# Side-chain swaps in a nanobody against an Lrp/AsnC regulator

The target was an archaeal Lrp/AsnC family transcriptional regulator.

Target sequence: MRLMDTIDLDIMKAIETVSPKRSISPVKVNEVLKLDEVELGDRLLKLRKSGHVDILINDYPSSLTLPNAISKVFVTELGRKTLKEKG

Starting nanobody, numbered sequentially rather than by an antibody scheme: QVQLVESGGGLVQAGGSLRLSCGASGTISSIFTMGWYRQASGKQRELVASILESNHPNYADSVKGRFTISRDNAKNTVYLQMNSLKPEDTAVYYCKAIELDGNSVYDYWGQGTQVTVSS

Here is the predicted structure of the unmutated complex.
Amino acid sequence: MRLMDTIDLDIMKAIETVSPKRSISPVKVNEVLKLDEVELGDRLLKLRKSGHVDILINDYPSSLTLPNAISKVFVTELGRKTLKEKG
Amino acid sequence: QVQLVESGGGLVQAGGSLRLSCGASGTISSIFTMGWYRQASGKQRELVASILESNHPNYADSVKGRFTISRDNAKNTVYLQMNSLKPEDTAVYYCKAIELDGNSVYDYWGQGTQVTVSS
């Protein structure tokens, strides 16, 4: 069983606070998180695999795209439920 | 709202140490990120270190191994232990707090504290 750590919960809390109704660039979310962008990208892939976030991969490089090409992120209903239970 | 008060700045010789503190007060719901920025004369303000509510830190490359950030969530206080200080660390150091409140994000800045490292 894979368990979330408190950093993963902080990531989802930040996404939900900054953009509760639409997907958003993870670079914009990182304005409140201040995490290393490689680490953020790796954690977002893990959270997508576990079903807690949705992501968009975009091959067009921009200032709004993480090094691993994630350009949008959104917390899923499972992610919101997890935040209520653990956050 | 939230008010930030820095302390601990001053004059120190190269190789010395200082400990900065920043306390947050006022009507506080949740301080998500706290951190330290610095601005040397004629330069842009830069992030030195930040720390999440979960106590996960992040550091600028120029200070890794020399500076340590920590926070006491019960006191809404962030600390910066600065060791092995160099003249290039001379700057005004600013505390920053990011509050998450519902679906709103609020940034707060302190007034800054001067750190001067003499050779």
């Amino acid at each position: 069983m894979r368990l979330m750590d408190t950093i993963d919960l902080d990531i989802m809390k930040a996404i939900e606070t900054v953009s509760p109704k639409r997907s958003i660039s993870p670079v914009k979310v990182n304005e409140v998180l201040k995490l290393d962008e490689v680490e953020l990208g790796d954690r977002l892939l893990k959270l997508r695999k576990s079903g807690h976030v949705d992501i968009l991969i975009n091959d067009y490089p921009s200032s709004l795209t993480l090094p691993n090409a994630i350009s949008k992120v959104f917390v899923t209903e499972l992610g919101r439920k997890t935040l209520k239970e653990k956050g | 709202q939230v008010q930030l008060v820095e302390s601990g700045g001053g004059l120190v010789q190269a190789g010395g140490s200082l400990r900065l503190s920043c306390g947050a007060s006022g009507t506080i719901s949740s301080i998500f990120t706290m951190g330290w920025y610095r601005q040397a004369s004629g330069k842009q303000r830069e992030l030195v270190a930040s720390i999440l509510e979960s106590n996960h830190p992040n550091y600028a490359d120029s200070v890794k191994g020399r500076f340590t950030i920590s926070r006491d969530n019960a006191k809404n206080t962030v600390y910066l232990q600065m060791n092995s200080l160099k003249p290039e660390d001379t700057a005004v150091y600013y505390c920053k707090a990011i509050e998450l409140d519902g679906n709103s994000v609020y940034d707060y800045w302190g007034q800054g504290t001067q750190v001067t490292v003499s050779s």

All structures and binding outcomes here are predictions, with no experimental measurements behind them.

## CDR3 and its neighbouring loops

Step 1 introduced L100I/G102L, and by the model's reckoning the variant bound far more weakly than the starting design, which served as the reference. In CDR3, L100 had rested against target T17, while G102 only grazed it. The variant could not be placed reliably on the target. Altered branching at 100 or lost glycine flexibility at 102 may have disturbed the loop.

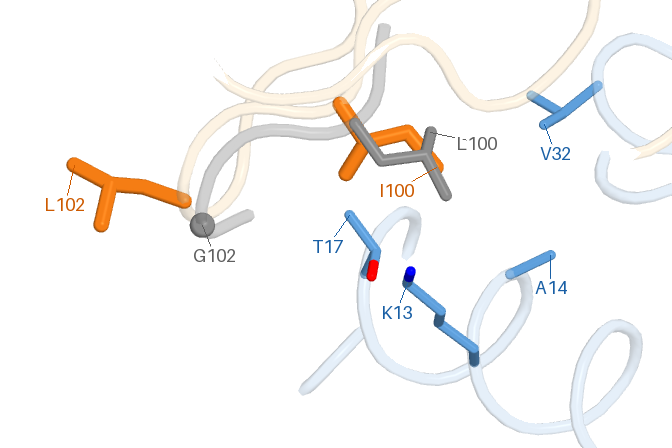
L100I/G102L near target K13, A14, T17 and V32, with old side chains in gray, new ones in orange and target residues in blue. Only one of the repeated predictions is pictured each time, with dashes for its possible hydrogen bonds; only those that persist from model to model count as bonds in the text.

For step 2, the prediction was that T33N/N103T strengthened binding. In CDR1, T33 had hydrogen-bonded to the backbone of target V32, whereas N33 reached the backbones of both V32 and L33, as a longer amide side chain can. In CDR3, N103 had skimmed target T17 and P20, and T103 now packed against P20. Binder N58 also gained packing on target K34, while binder L52 lost its packing on target D10. Either swap could have supplied the gain, and both entered the new reference.

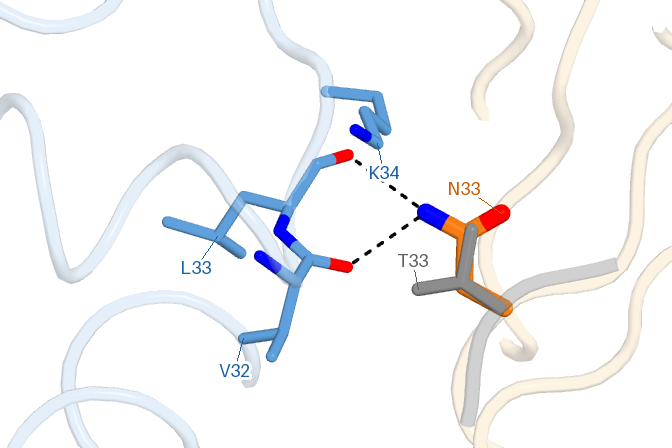
T33N beside target V32, L33 and K34.

Step 3 modified the binder through E53F/G102Q, and its predicted affinity fell sharply. E53 in CDR2 had formed a salt bridge with target K13 while lying near the like-charged D10, and binder G102 had brushed target T17. No dependable binding mode emerged. Losing the salt bridge was a plausible cause, although the glycine swap may have contributed.

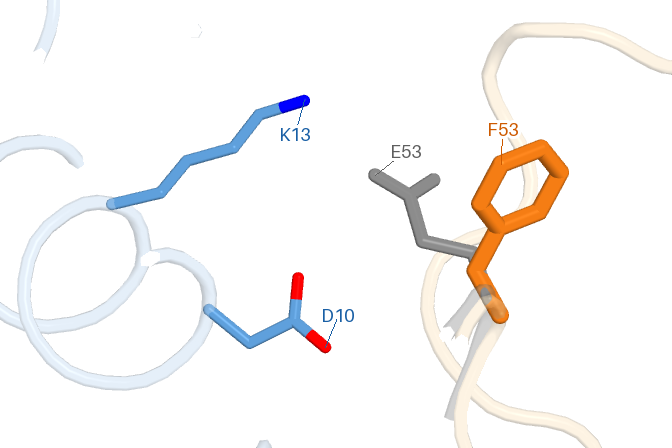
E53F beside target D10 and K13.

## The loops against the target helices

With F32N/L52I in step 4, computed binding came out far weaker than for the reference. F32 in CDR1 had lain against target D10, K13, A14, V32 and L33, and L52 in CDR2 against target L33 and L35. The variant's placement was uncertain, but a small polar asparagine would probably fill the phenyl ring's site poorly.

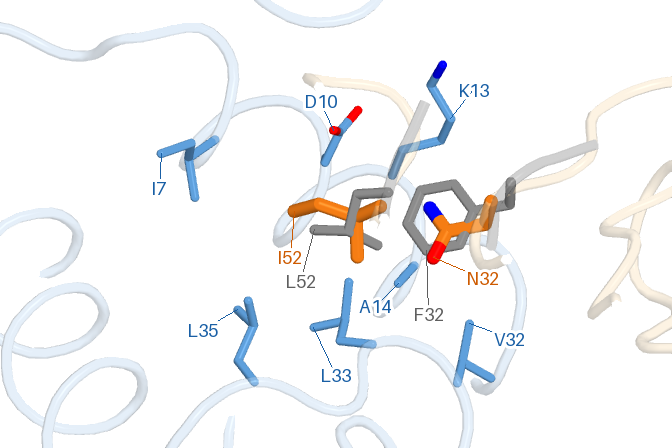
F32N/L52I among target I7, D10, K13, A14, V32, L33 and L35.

Relative to the reference, S54D/G102D in step 5 made the nanobody a much poorer predicted binder. S54 in CDR2 had packed against target T6 and hydrogen-bonded to D10, while binder G102 lay at the margin near target T17. The new contacts could not be established. Aspartate at 54 would replace a hydrogen-bond donor with a negative charge beside target D10, suggesting repulsion.

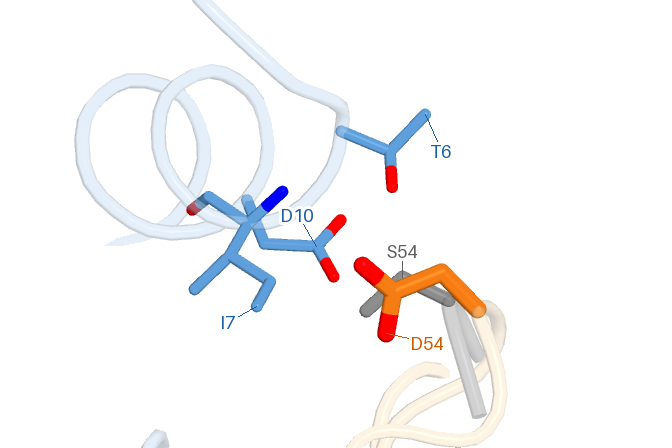
S54D, laid onto the earlier design's pose, with target T6, I7 and D10.

As for E53I/V105N in step 6, modelled binding got much worse. I53 lost the salt bridge to target K13 and scarcely reached D10. N105 in CDR3 still lay against target V32, as valine had, but presented a polar amide to that hydrophobic side chain. Binder N58 also stopped packing against target K34. Both swaps could reasonably have carried a cost.

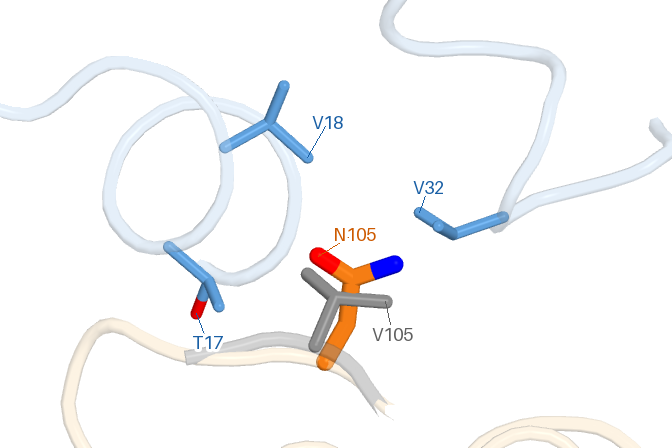
V105N with target T17, V18 and V32.

In step 7, the model rated the N33Y/H56F variant a far weaker binder than the reference. N33 had bonded to the backbone of target V32 and L33. H56 in CDR2 had packed against target I7 and L35 and hydrogen-bonded to E39. No convincing complex was obtained. Phenylalanine cannot make the bond to E39, and tyrosine may have been too bulky so close to the target backbone.

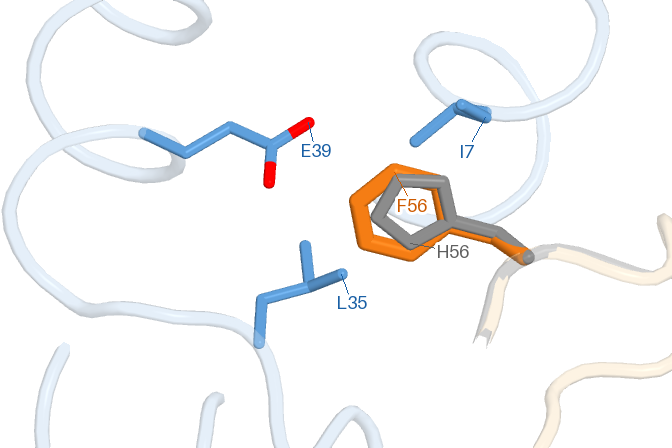
H56F, superimposed on the earlier design's pose, with target I7, L35 and E39.

## The rim and the stretch around target K34

S30T/S104N, in step 8, was predicted to weaken binding greatly. S30 in CDR1 had lightly touched target K13, and T30 kept no consistent contact. Position 104 in CDR3 grazed target T17 both before and after. Binder L100 lost packing against target K13, but these small changes did not explain so large a drop.

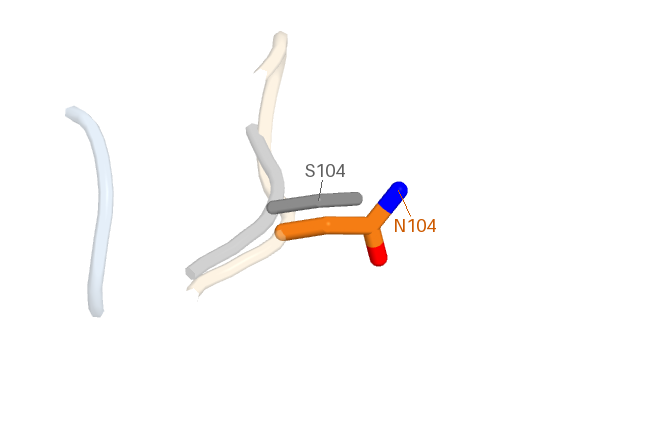
S104N, with no target residue near enough to be drawn.

Step 9 altered the binder through N33V/S104A, and its computed affinity dropped steeply. The model found no trustworthy placement. A valine side chain cannot reproduce the hydrogen bonds from N33 to the backbone of target V32 and L33. Binder S104 had only brushed target T17, although step 8 cautioned against assuming that such rim positions were free to change.

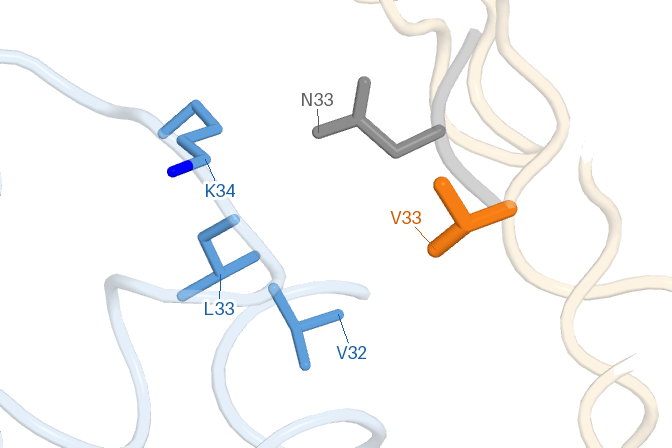
N33V beside target V32, L33 and K34.

With S30T/S50D in step 10, predicted binding came out far below that of the reference. Framework residue S50 had rested against target K34, and binder S30 had skimmed target K13. Aspartate might have paired with K34, but no reliable structure supported this. Burying a charge could have been costly, and the share due to S30T remained unknown.

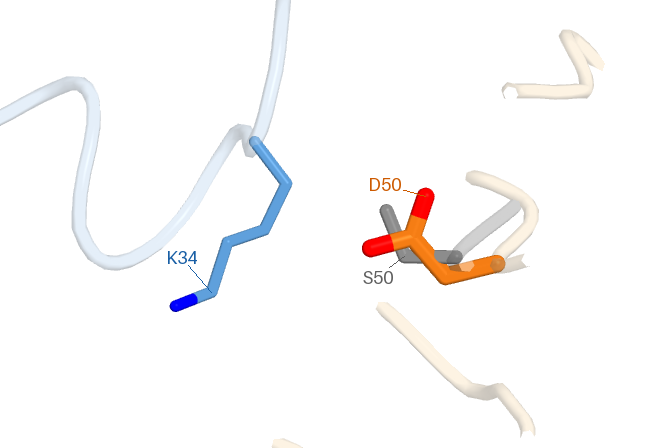
S50D beside target K34.

## CDR2 and the surrounding contacts

Compared with the reference, L52I/S54A in step 11 gave a much poorer binder in the model. L52 had packed against target L33 and L35, and S54 had touched target T6 and bonded to D10. The variant's binding mode was unresolved. Alanine removed the hydroxyl suited to D10, while isoleucine's branching may have fitted the two target leucines less well.

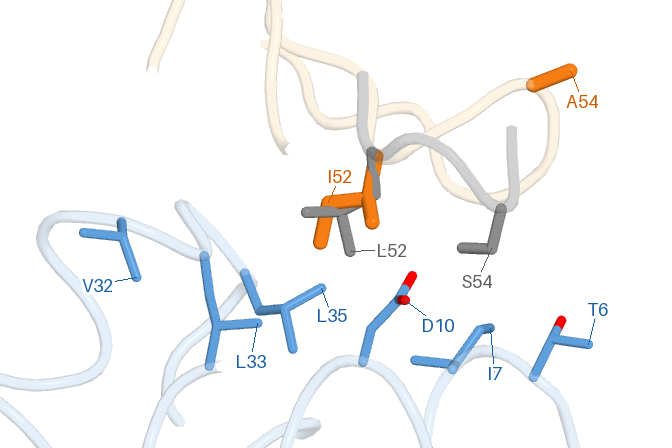
L52I/S54A, laid onto the earlier design's pose, with target T6, I7, D10, V32, L33 and L35.

When it came to H56D/I98V in step 12, expected binding worsened greatly, and the complex could not be modelled with confidence. Aspartate removed the ring that had covered target I7 and L35, and would put a negative charge near E39. In CDR3, valine shortened a side chain that had packed against target V32. Either change could have driven the loss.

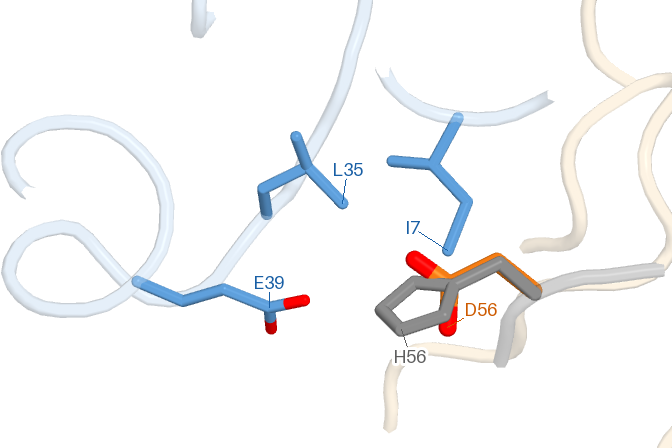
H56D with target I7, L35 and E39.

By the model's estimate, the H56Y/E99Q variant of step 13 was a stronger binder than the reference. Like histidine, Y56 packed against target I7 and L35 and hydrogen-bonded to E39, a combination unavailable to the phenylalanine or aspartate tried earlier. Neither E99 nor Q99 in CDR3 held a lasting target contact. The unchanged contacts left the gain unexplained, though a larger ring or the removal of a negative charge may have helped. Both swaps were carried into the new reference.

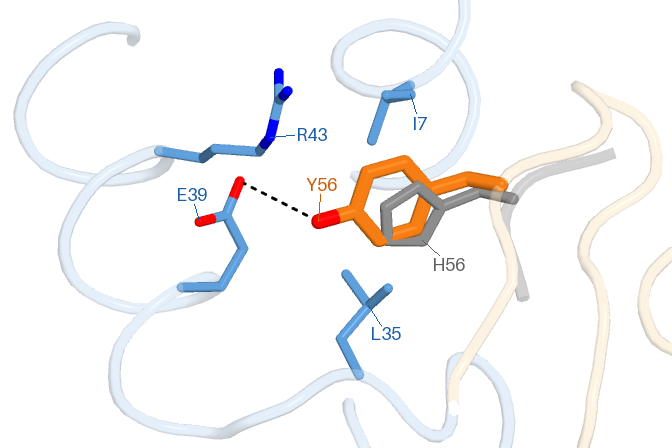
H56Y with target I7, L35, E39 and R43.

The prediction for step 14 was that E53R/G102Q weakened binding. R53 formed a salt bridge with target D10 in place of the one from E53 to target K13. Binder Q102 grazed target T17, as glycine had. Relieving the like-charge pairing with D10 thus brought no net benefit, perhaps because K13 was the better partner or because the glycine mattered.

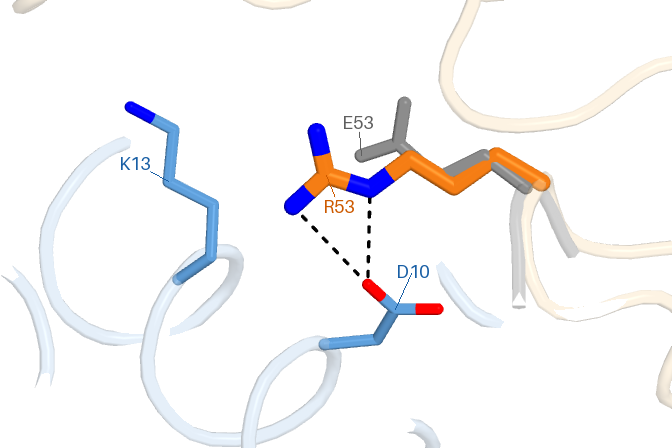
E53R beside target D10 and K13.

## The patch around target A14 and V32

Step 15 changed the binder through F32L/E53K, and its modelled affinity fell. L32 retained packing against target D10 and V32 but lost K13, A14 and L33. K53 made no salt bridge and only brushed target D10. Binder L100 gained packing on target A14, and binder K96 no longer lay near the like-charged target K34. However, binder N58 lost its bond to the K34 backbone, and binder V105 its packing on target V32. The losses apparently outweighed the gains.

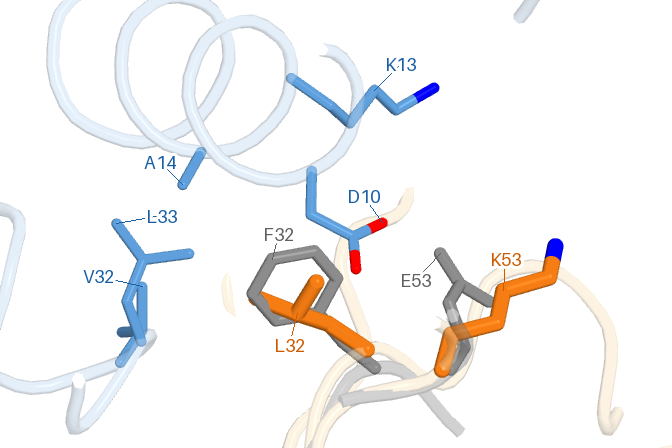
F32L/E53K among target D10, K13, A14, V32 and L33.

With L100F/T103P in step 16, computed binding came out weaker than for the reference. F100 added target A14 and V32 to the K13 and T17 contacts of leucine. Meanwhile, P103 gave up threonine's packing on target P20 and merely skimmed T17, and binder V105 lost its packing on target V32. The larger ring may have displaced V105, or proline may have reshaped the loop.

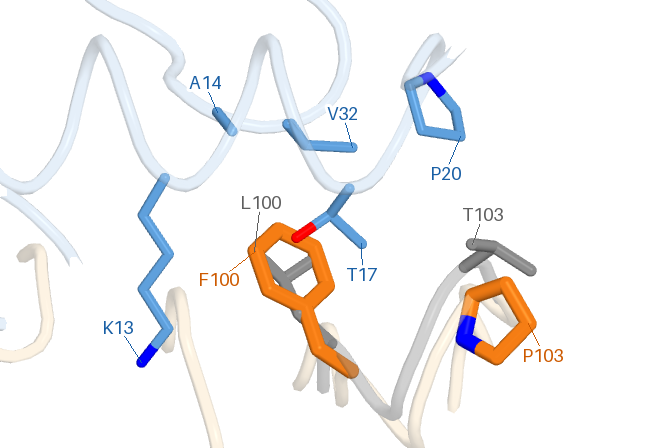
L100F/T103P with target K13, A14, T17, P20 and V32.

## The whole interface

The best design came from step 13 and carried T33N/H56Y/E99Q/N103T. It was predicted to bind far better than the start, and its interface was modelled with moderate confidence.

Final sequence: QVQLVESGGGLVQAGGSLRLSCGASGTISSIFNMGWYRQASGKQRELVASILESNYPNYADSVKGRFTISRDNAKNTVYLQMNSLKPEDTAVYYCKAIQLDGTSVYDYWGQGTQVTVSS

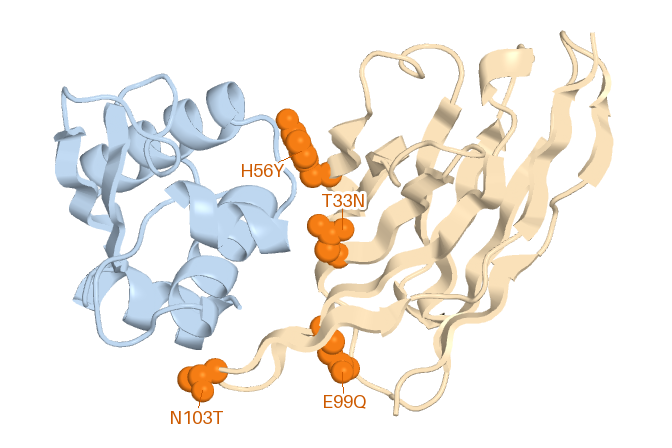
The final complex, with the target in pale blue, the binder in pale orange and side chains that differ from the start as orange spheres.

Because every step paired two swaps, preferences at single positions remain inferences. The predictions favored a hydrophobic core, with aromatic F32 spanning target D10, K13, A14, V32 and L33, supported by L52 on target L33 and L35 and by I98 and V105 on target V32. Alongside it, they favored leucine at 100 against target K13 and T17, and threonine at 103 against target P20.

The favored polar contacts were amides at 33 and 58 for the target backbone from V32 to K34, a small hydroxyl at 54 for target D10, and glutamate at 53 for target K13. Position 56 was best served by a ring that could both cover target I7 and L35 and hydrogen-bond to E39, as tyrosine did.

The predictions disfavored variants with acids at 50, 54 or 56, smaller side chains at 32, valine or tyrosine at 33, or replacements for S30, G102 or S104, even though these three made little contact with the target.